Edits to a minibinder against a bacterial core-binding domain protein

The target is a core-binding (CB) domain-containing protein from bacteria.

Target sequence: MAEIDSADVRNAESTRRWLSSRQDLWGASANNDTLIETLTRFCQFAGKSPDEMVDDCLRPGKAGETLTLRTRARRQYMDLIELFEGAVRSRPQGNIARSFLIHNGIAMNPGILP

Starting binder sequence: SITINLNEEDREELKEIIAYLFAAIFDILEDAISGKKISPKKRREQISDLVLSIEQIIVYLRERAN

Nothing here is measured in a lab: the structures and the effect of each edit are all computed predictions.

Variant 1. The starting binder is the first parent sequence, the running best against which a variant is judged. Histidine in place of its Lys41, aspartate in place of Glu55 and isoleucine in place of Gln56 are predicted to weaken binding greatly. On the binder's second helix, Glu55 forms a salt bridge with target Arg22 and hydrogen bonds with Trp26, Ser99 and His103. The shorter aspartate misses Arg22 and Ser99, isoleucine loses glutamine's hydrogen bond to the target's Met108 backbone, and the binder shifts.

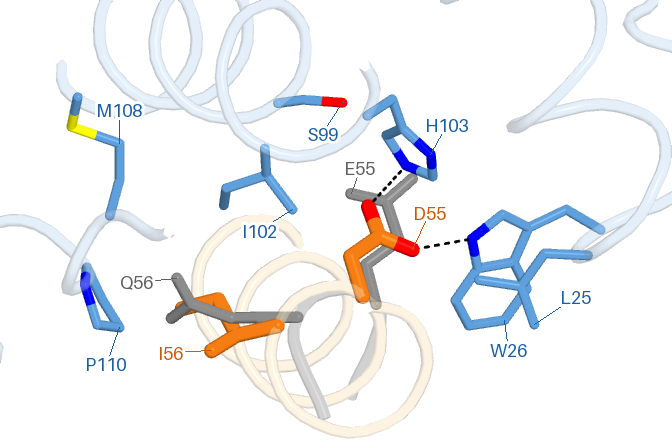
Aspartate in place of Glu55 and isoleucine in place of Gln56 near target Trp26, His103 and Met108, with old side chains gray, new ones orange and target residues blue. Each close-up shows one of several predicted models, with close polar atoms joined by dashes; the description keeps to bonds found in a majority of the models.

Variant 2. With alanine in place of Glu16, isoleucine in place of Leu52 and methionine in place of Glu55, the binder scores far below the parent sequence. Isoleucine keeps leucine's contacts with target Asn95, Arg98, Ser99 and Ile102. Methionine fills some of glutamate's space but loses its salt bridge and hydrogen bonds, the likelier cost.

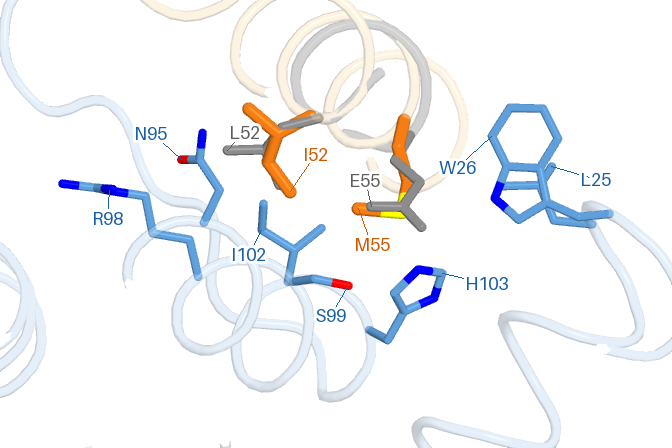
Methionine in place of Glu55 and isoleucine in place of Leu52, with target Trp26, Asn95, Ser99 and His103.

Variant 3. Aspartate in place of Glu13, valine in place of Glu55 and methionine in place of Ile58 are expected to reduce affinity. Valine touches target Trp26 and His103 but cannot hydrogen-bond to them, while methionine still rests on Leu25. The binder shifts, and its residue 13 pairs with target Arg70 instead of Arg74.

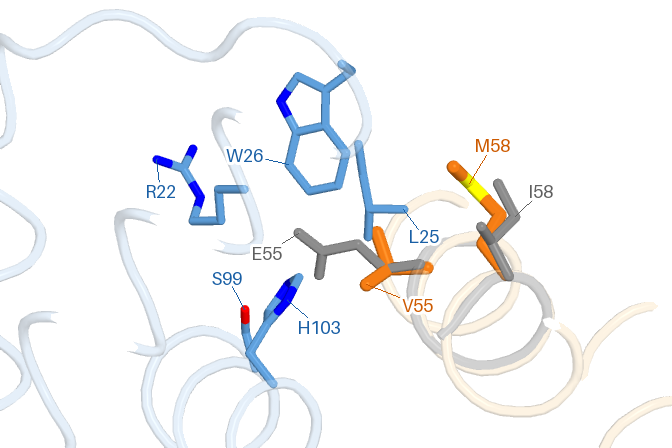
Valine in place of Glu55 and methionine in place of Ile58, with target Arg22, Leu25, Trp26 and His103.

Variant 4. Isoleucine in place of Ala24, arginine in place of Leu52 and aspartate in place of Glu55 give what is expected to be a much weaker binder. No reliable complex emerges. Besides shortening the binder's Glu55, the edits put a positive charge where leucine lay against target Arg98, plausibly a poor match.

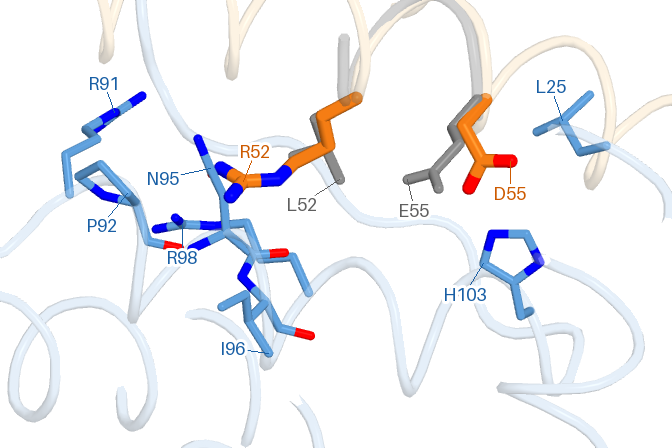
Aspartate in place of Glu55 and arginine in place of Leu52, overlaid on the parent's pose near target Leu25, Asn95, Arg98 and His103.

Variant 5. Arginine in place of Phe26 and alanine in place of Gln56 are predicted to strengthen binding. Arginine only grazes target Pro114, and alanine gives up the hydrogen bond to Met108, so neither explains the gain directly. Elsewhere, binder Tyr20, Asp49 and Ile54 gain contacts with target Asn109, Pro110 and Trp26, respectively, suggesting a closer overall fit. Both edits enter the parent sequence.

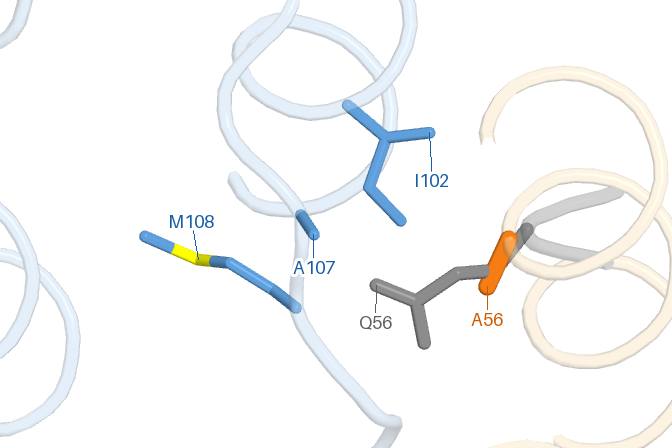
Alanine in place of Gln56, with target Ile102, Ala107 and Met108.

Variant 6. Leucine in place of Ala23, asparagine in place of Ala56 and threonine in place of Ile58 are expected to enhance affinity. Asparagine restores the hydrogen bond to the target's Met108 backbone and adds one to Asn109, so a short amide appears to suit this loop. Leucine meets target Ile112, and threonine keeps the Leu25 contact. No edit can take sole credit, and all three are carried forward.

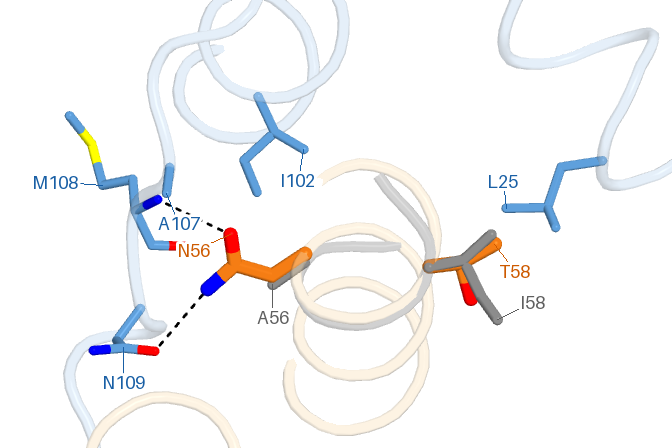
Asparagine in place of Ala56 and threonine in place of Ile58, with target Leu25, Met108 and Asn109.

Variant 7. Tyrosine in place of Glu55 and alanine in place of Asn56 are predicted to be very harmful. The binder has no dependable placement. Alanine at its position 56 was tolerated in variant 5, so suspicion falls on the bulky, uncharged tyrosine.

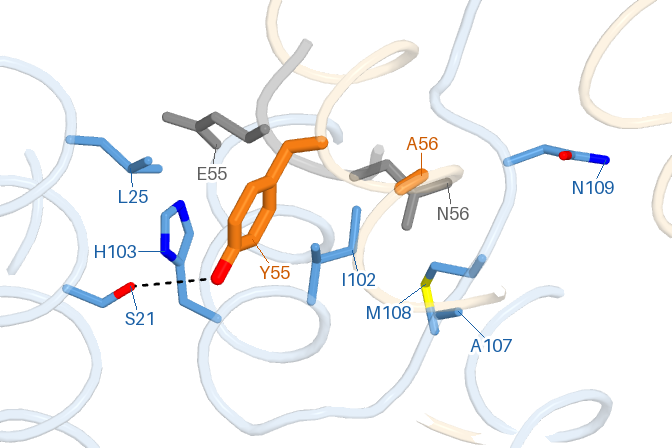
Tyrosine in place of Glu55 and alanine in place of Asn56, with target Leu25, His103, Met108 and Asn109.

Variant 8. A binder with leucine in place of Glu13, glutamate in place of Lys41 and leucine in place of Glu45 scores far below the parent sequence. It docks differently, with its Leu13 against target Ile112. Glu13 had paired with target Arg74 and Glu45 had lain against Arg91, so losing these acids may remove charges that orient the binder.

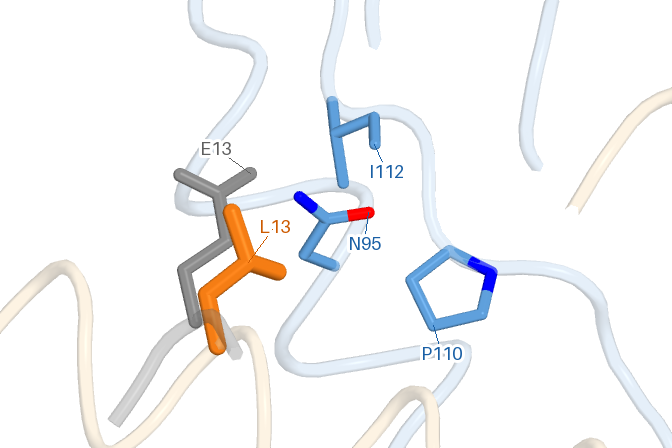
Leucine in place of Glu13 near target Pro110 and Ile112, with the old binder overlaid on the new pose.

Variant 9. Lysine in place of Ile17, alanine in place of Asp49 and phenylalanine in place of Glu55 are predicted to weaken binding sharply. The binder's position becomes uncertain. Its Asp49 had formed a salt bridge with target Arg91 and a hydrogen bond with Asn95. Alanine can do neither, and phenylalanine cannot replace the polar bonds of Glu55.

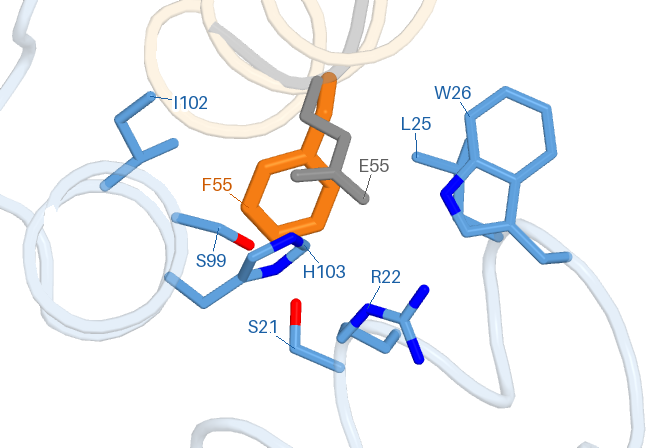
Phenylalanine in place of Glu55, overlaid on the parent's pose near target Arg22, Trp26, Ser99 and His103.

Variant 10. Serine in place of Ala19, alanine in place of Leu23 and leucine in place of Glu63 are predicted to be harmless, with no clear gain. Binder residue 23 trades target Ile112 for Pro114, while the other new side chains only brush the target. This edge of the interface seems tolerant, and the parent sequence stands.

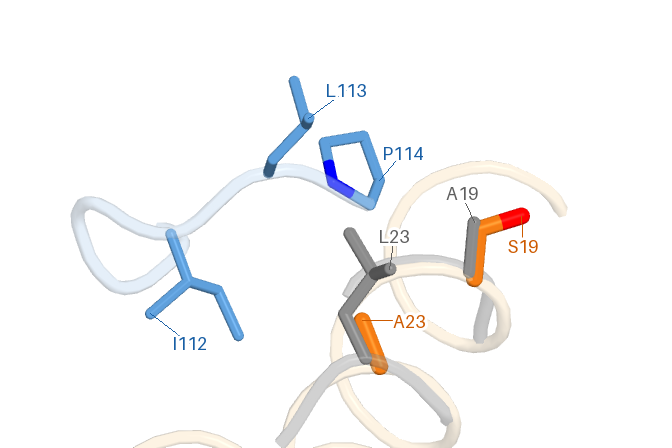
Alanine in place of Leu23 and serine in place of Ala19, with target Ile112, Leu113 and Pro114.

Variant 11. Affinity is expected to fall steeply with asparagine in place of Ile54 and phenylalanine in place of Val59. No convincing complex forms. Isoleucine had covered target Trp26, and valine had fitted against Ile102 and His103. A polar side chain may serve the first site poorly, and a large ring may crowd the second.

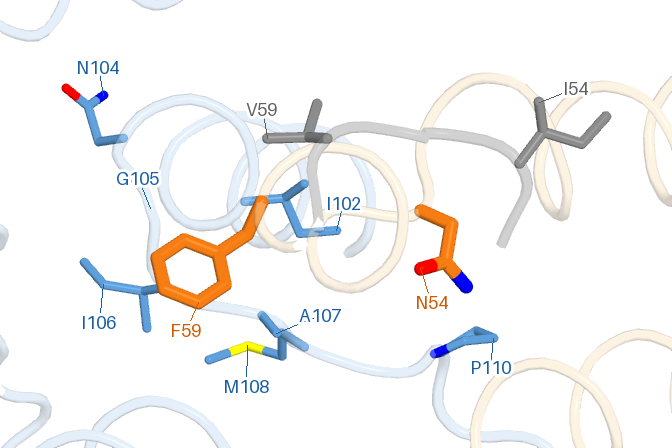
Phenylalanine in place of Val59 and asparagine in place of Ile54, overlaid on the parent's pose, with target Ile102, Ala107 and Met108.

Variant 12. Glutamine in place of Asn56 and phenylalanine in place of Tyr60 yield what is expected to be a weaker binder. The longer amide keeps the hydrogen bond to target Met108 but misses Asn109, and phenylalanine loses tyrosine's contact with Ala107. Either could loosen the hold on this loop.

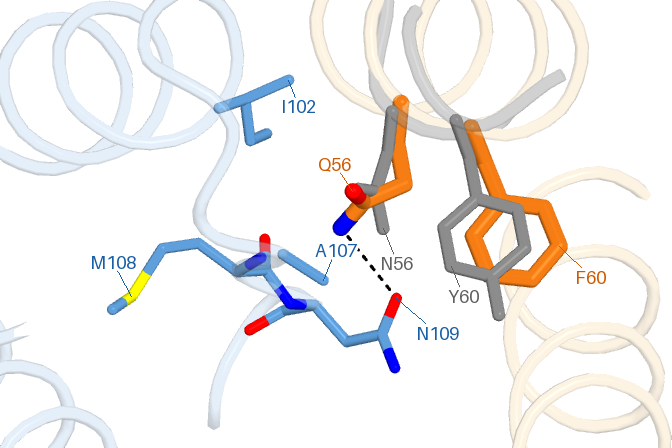
Glutamine in place of Asn56 and phenylalanine in place of Tyr60, with target Ala107, Met108 and Asn109.

Variant 13. Asparagine in place of Glu16 and threonine in place of Glu45 score far below the parent sequence. The new side chains still touch target Asn109 and Arg91, respectively, so their own contacts explain little. Binder Tyr20 and Asp49 both lose target Ile112, and the removal of negative charge near an arginine-rich surface may also matter.

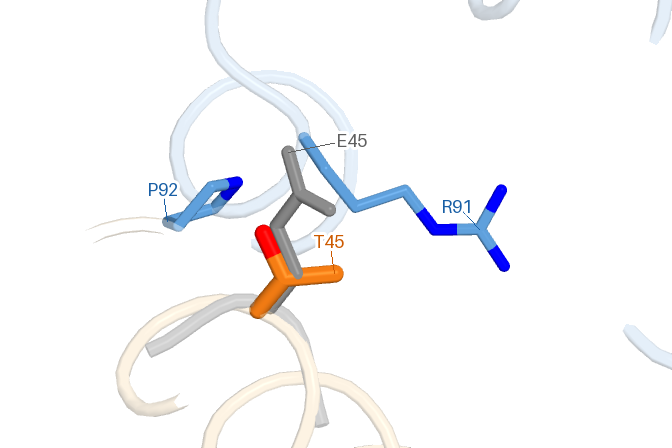
Threonine in place of Glu45, with target Arg91 and Pro92.

Variant 14. Valine in place of Glu16, lysine in place of Thr58 and glutamine in place of Tyr60 are predicted to reduce affinity substantially. Valine finds target Ser99 and Pro110, but lysine leaves Leu25 and glutamine leaves Ala107. Binder Val51 also loses target Trp26, suggesting that the second helix sits less well.

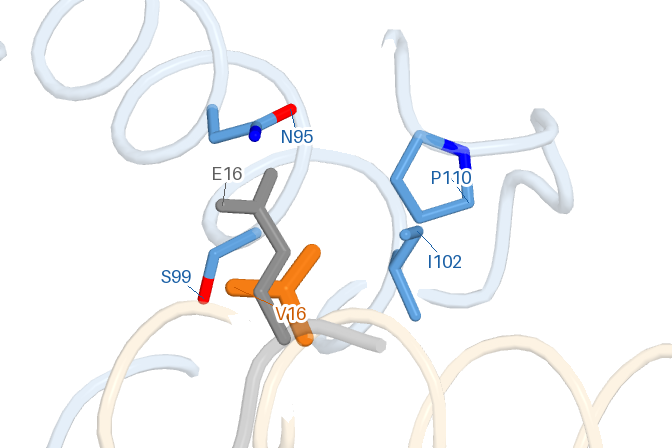
Valine in place of Glu16 near target Ser99 and Pro110, with the old binder overlaid on the new pose.

Variant 15. Asparagine in place of Glu45, histidine in place of Ser48 and tryptophan in place of Ile54 are predicted to be harmful. They keep their respective contacts with target Arg91, Pro92 and Trp26, though residue 48 now bonds to Asn95 through its backbone. Binder Val59 and Tyr60 lose target His103 and Ala107, perhaps because the added bulk nudges the helix.

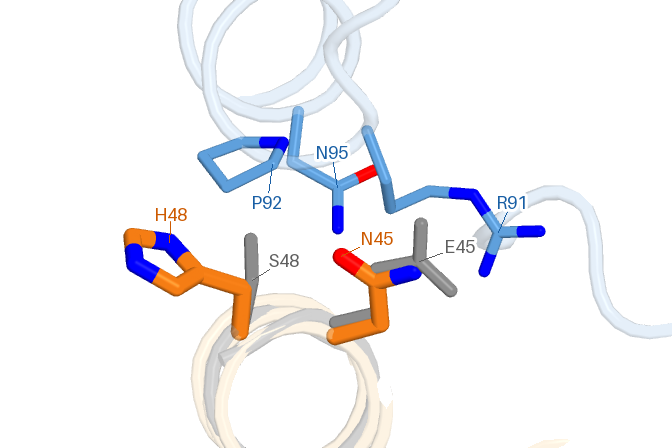
Histidine in place of Ser48 and asparagine in place of Glu45, with target Arg91, Pro92 and Asn95.

Variant 16. With alanine in place of Asp27, phenylalanine in place of Asp49 and alanine in place of Glu55, predicted binding is far weaker. The complex cannot be modelled reliably. As in variant 9, the acids that pair with target Arg91 and Arg22 are both gone, a likely cause.

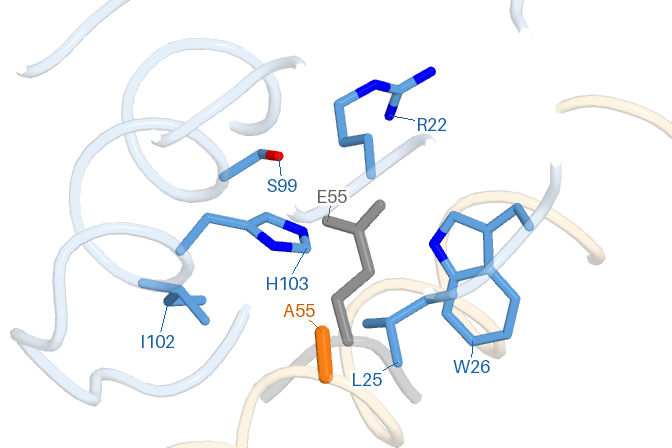
Alanine in place of Glu55, with target Arg22, Trp26, Ser99 and His103.

Variant 17. Asparagine in place of Glu45 and methionine in place of Ser48 are expected to make a much weaker binder. Methionine only skims target Pro92 and loses serine's hydrogen bond to Asn95. Variant 15 shares the asparagine, keeps a bond to Asn95 and suffers less, hinting that this bond matters.

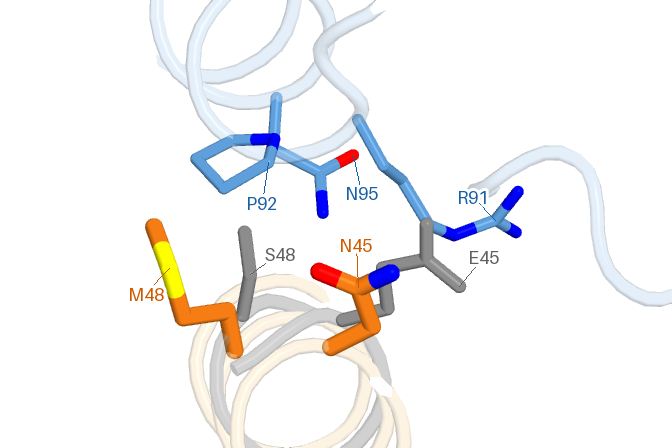
Methionine in place of Ser48 and asparagine in place of Glu45, with target Arg91, Pro92 and Asn95.

The best design is variant 6, which scores far above the start and has a confidently predicted interface. It carries leucine in place of Ala23, arginine in place of Phe26, asparagine in place of Gln56 and threonine in place of Ile58.

Final binder sequence: SITINLNEEDREELKEIIAYLFLAIRDILEDAISGKKISPKKRREQISDLVLSIENITVYLRERAN

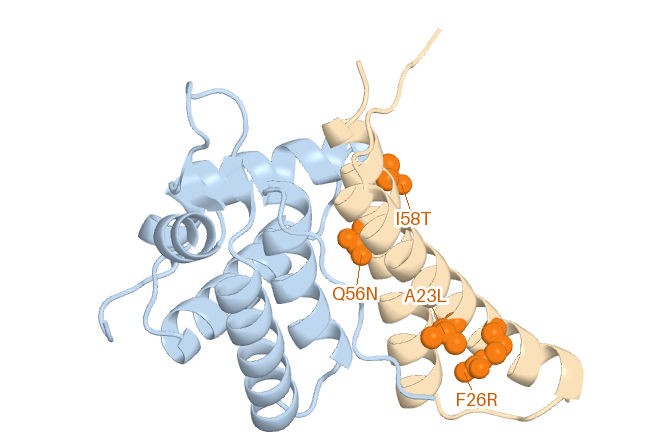
The final complex, with the target pale blue, the binder pale orange and side chains that differ from the start as orange spheres.

Against this target, the predictions favor an interface carried mainly by the binder's second helix. Glutamate at position 55 has the length and charge to join target Arg22, Trp26, Ser99 and His103, and every variant replacing it scores lower, though always with other edits present. The predictions also favor keeping binder Glu13 opposite target Arg74, and Glu45 and Asp49 by Arg91. Small polar side chains suit binder positions 48 and 56: serine for target Asn95, and asparagine for the Met108 backbone and Asn109.

Around these polar bonds, binder Val51 and Ile54 cover target Trp26, Leu52 and Val59 meet Ile102, and Tyr20 and Tyr60 rest on the loop from Ala107 to Ile112. Binder position 23 appears flexible. The changes to avoid, on these predictions, are removing the binder's acids (including Glu16, despite its faint contact), placing positive charge at positions 52 or 58, and adding bulk at positions 48, 55 or 59.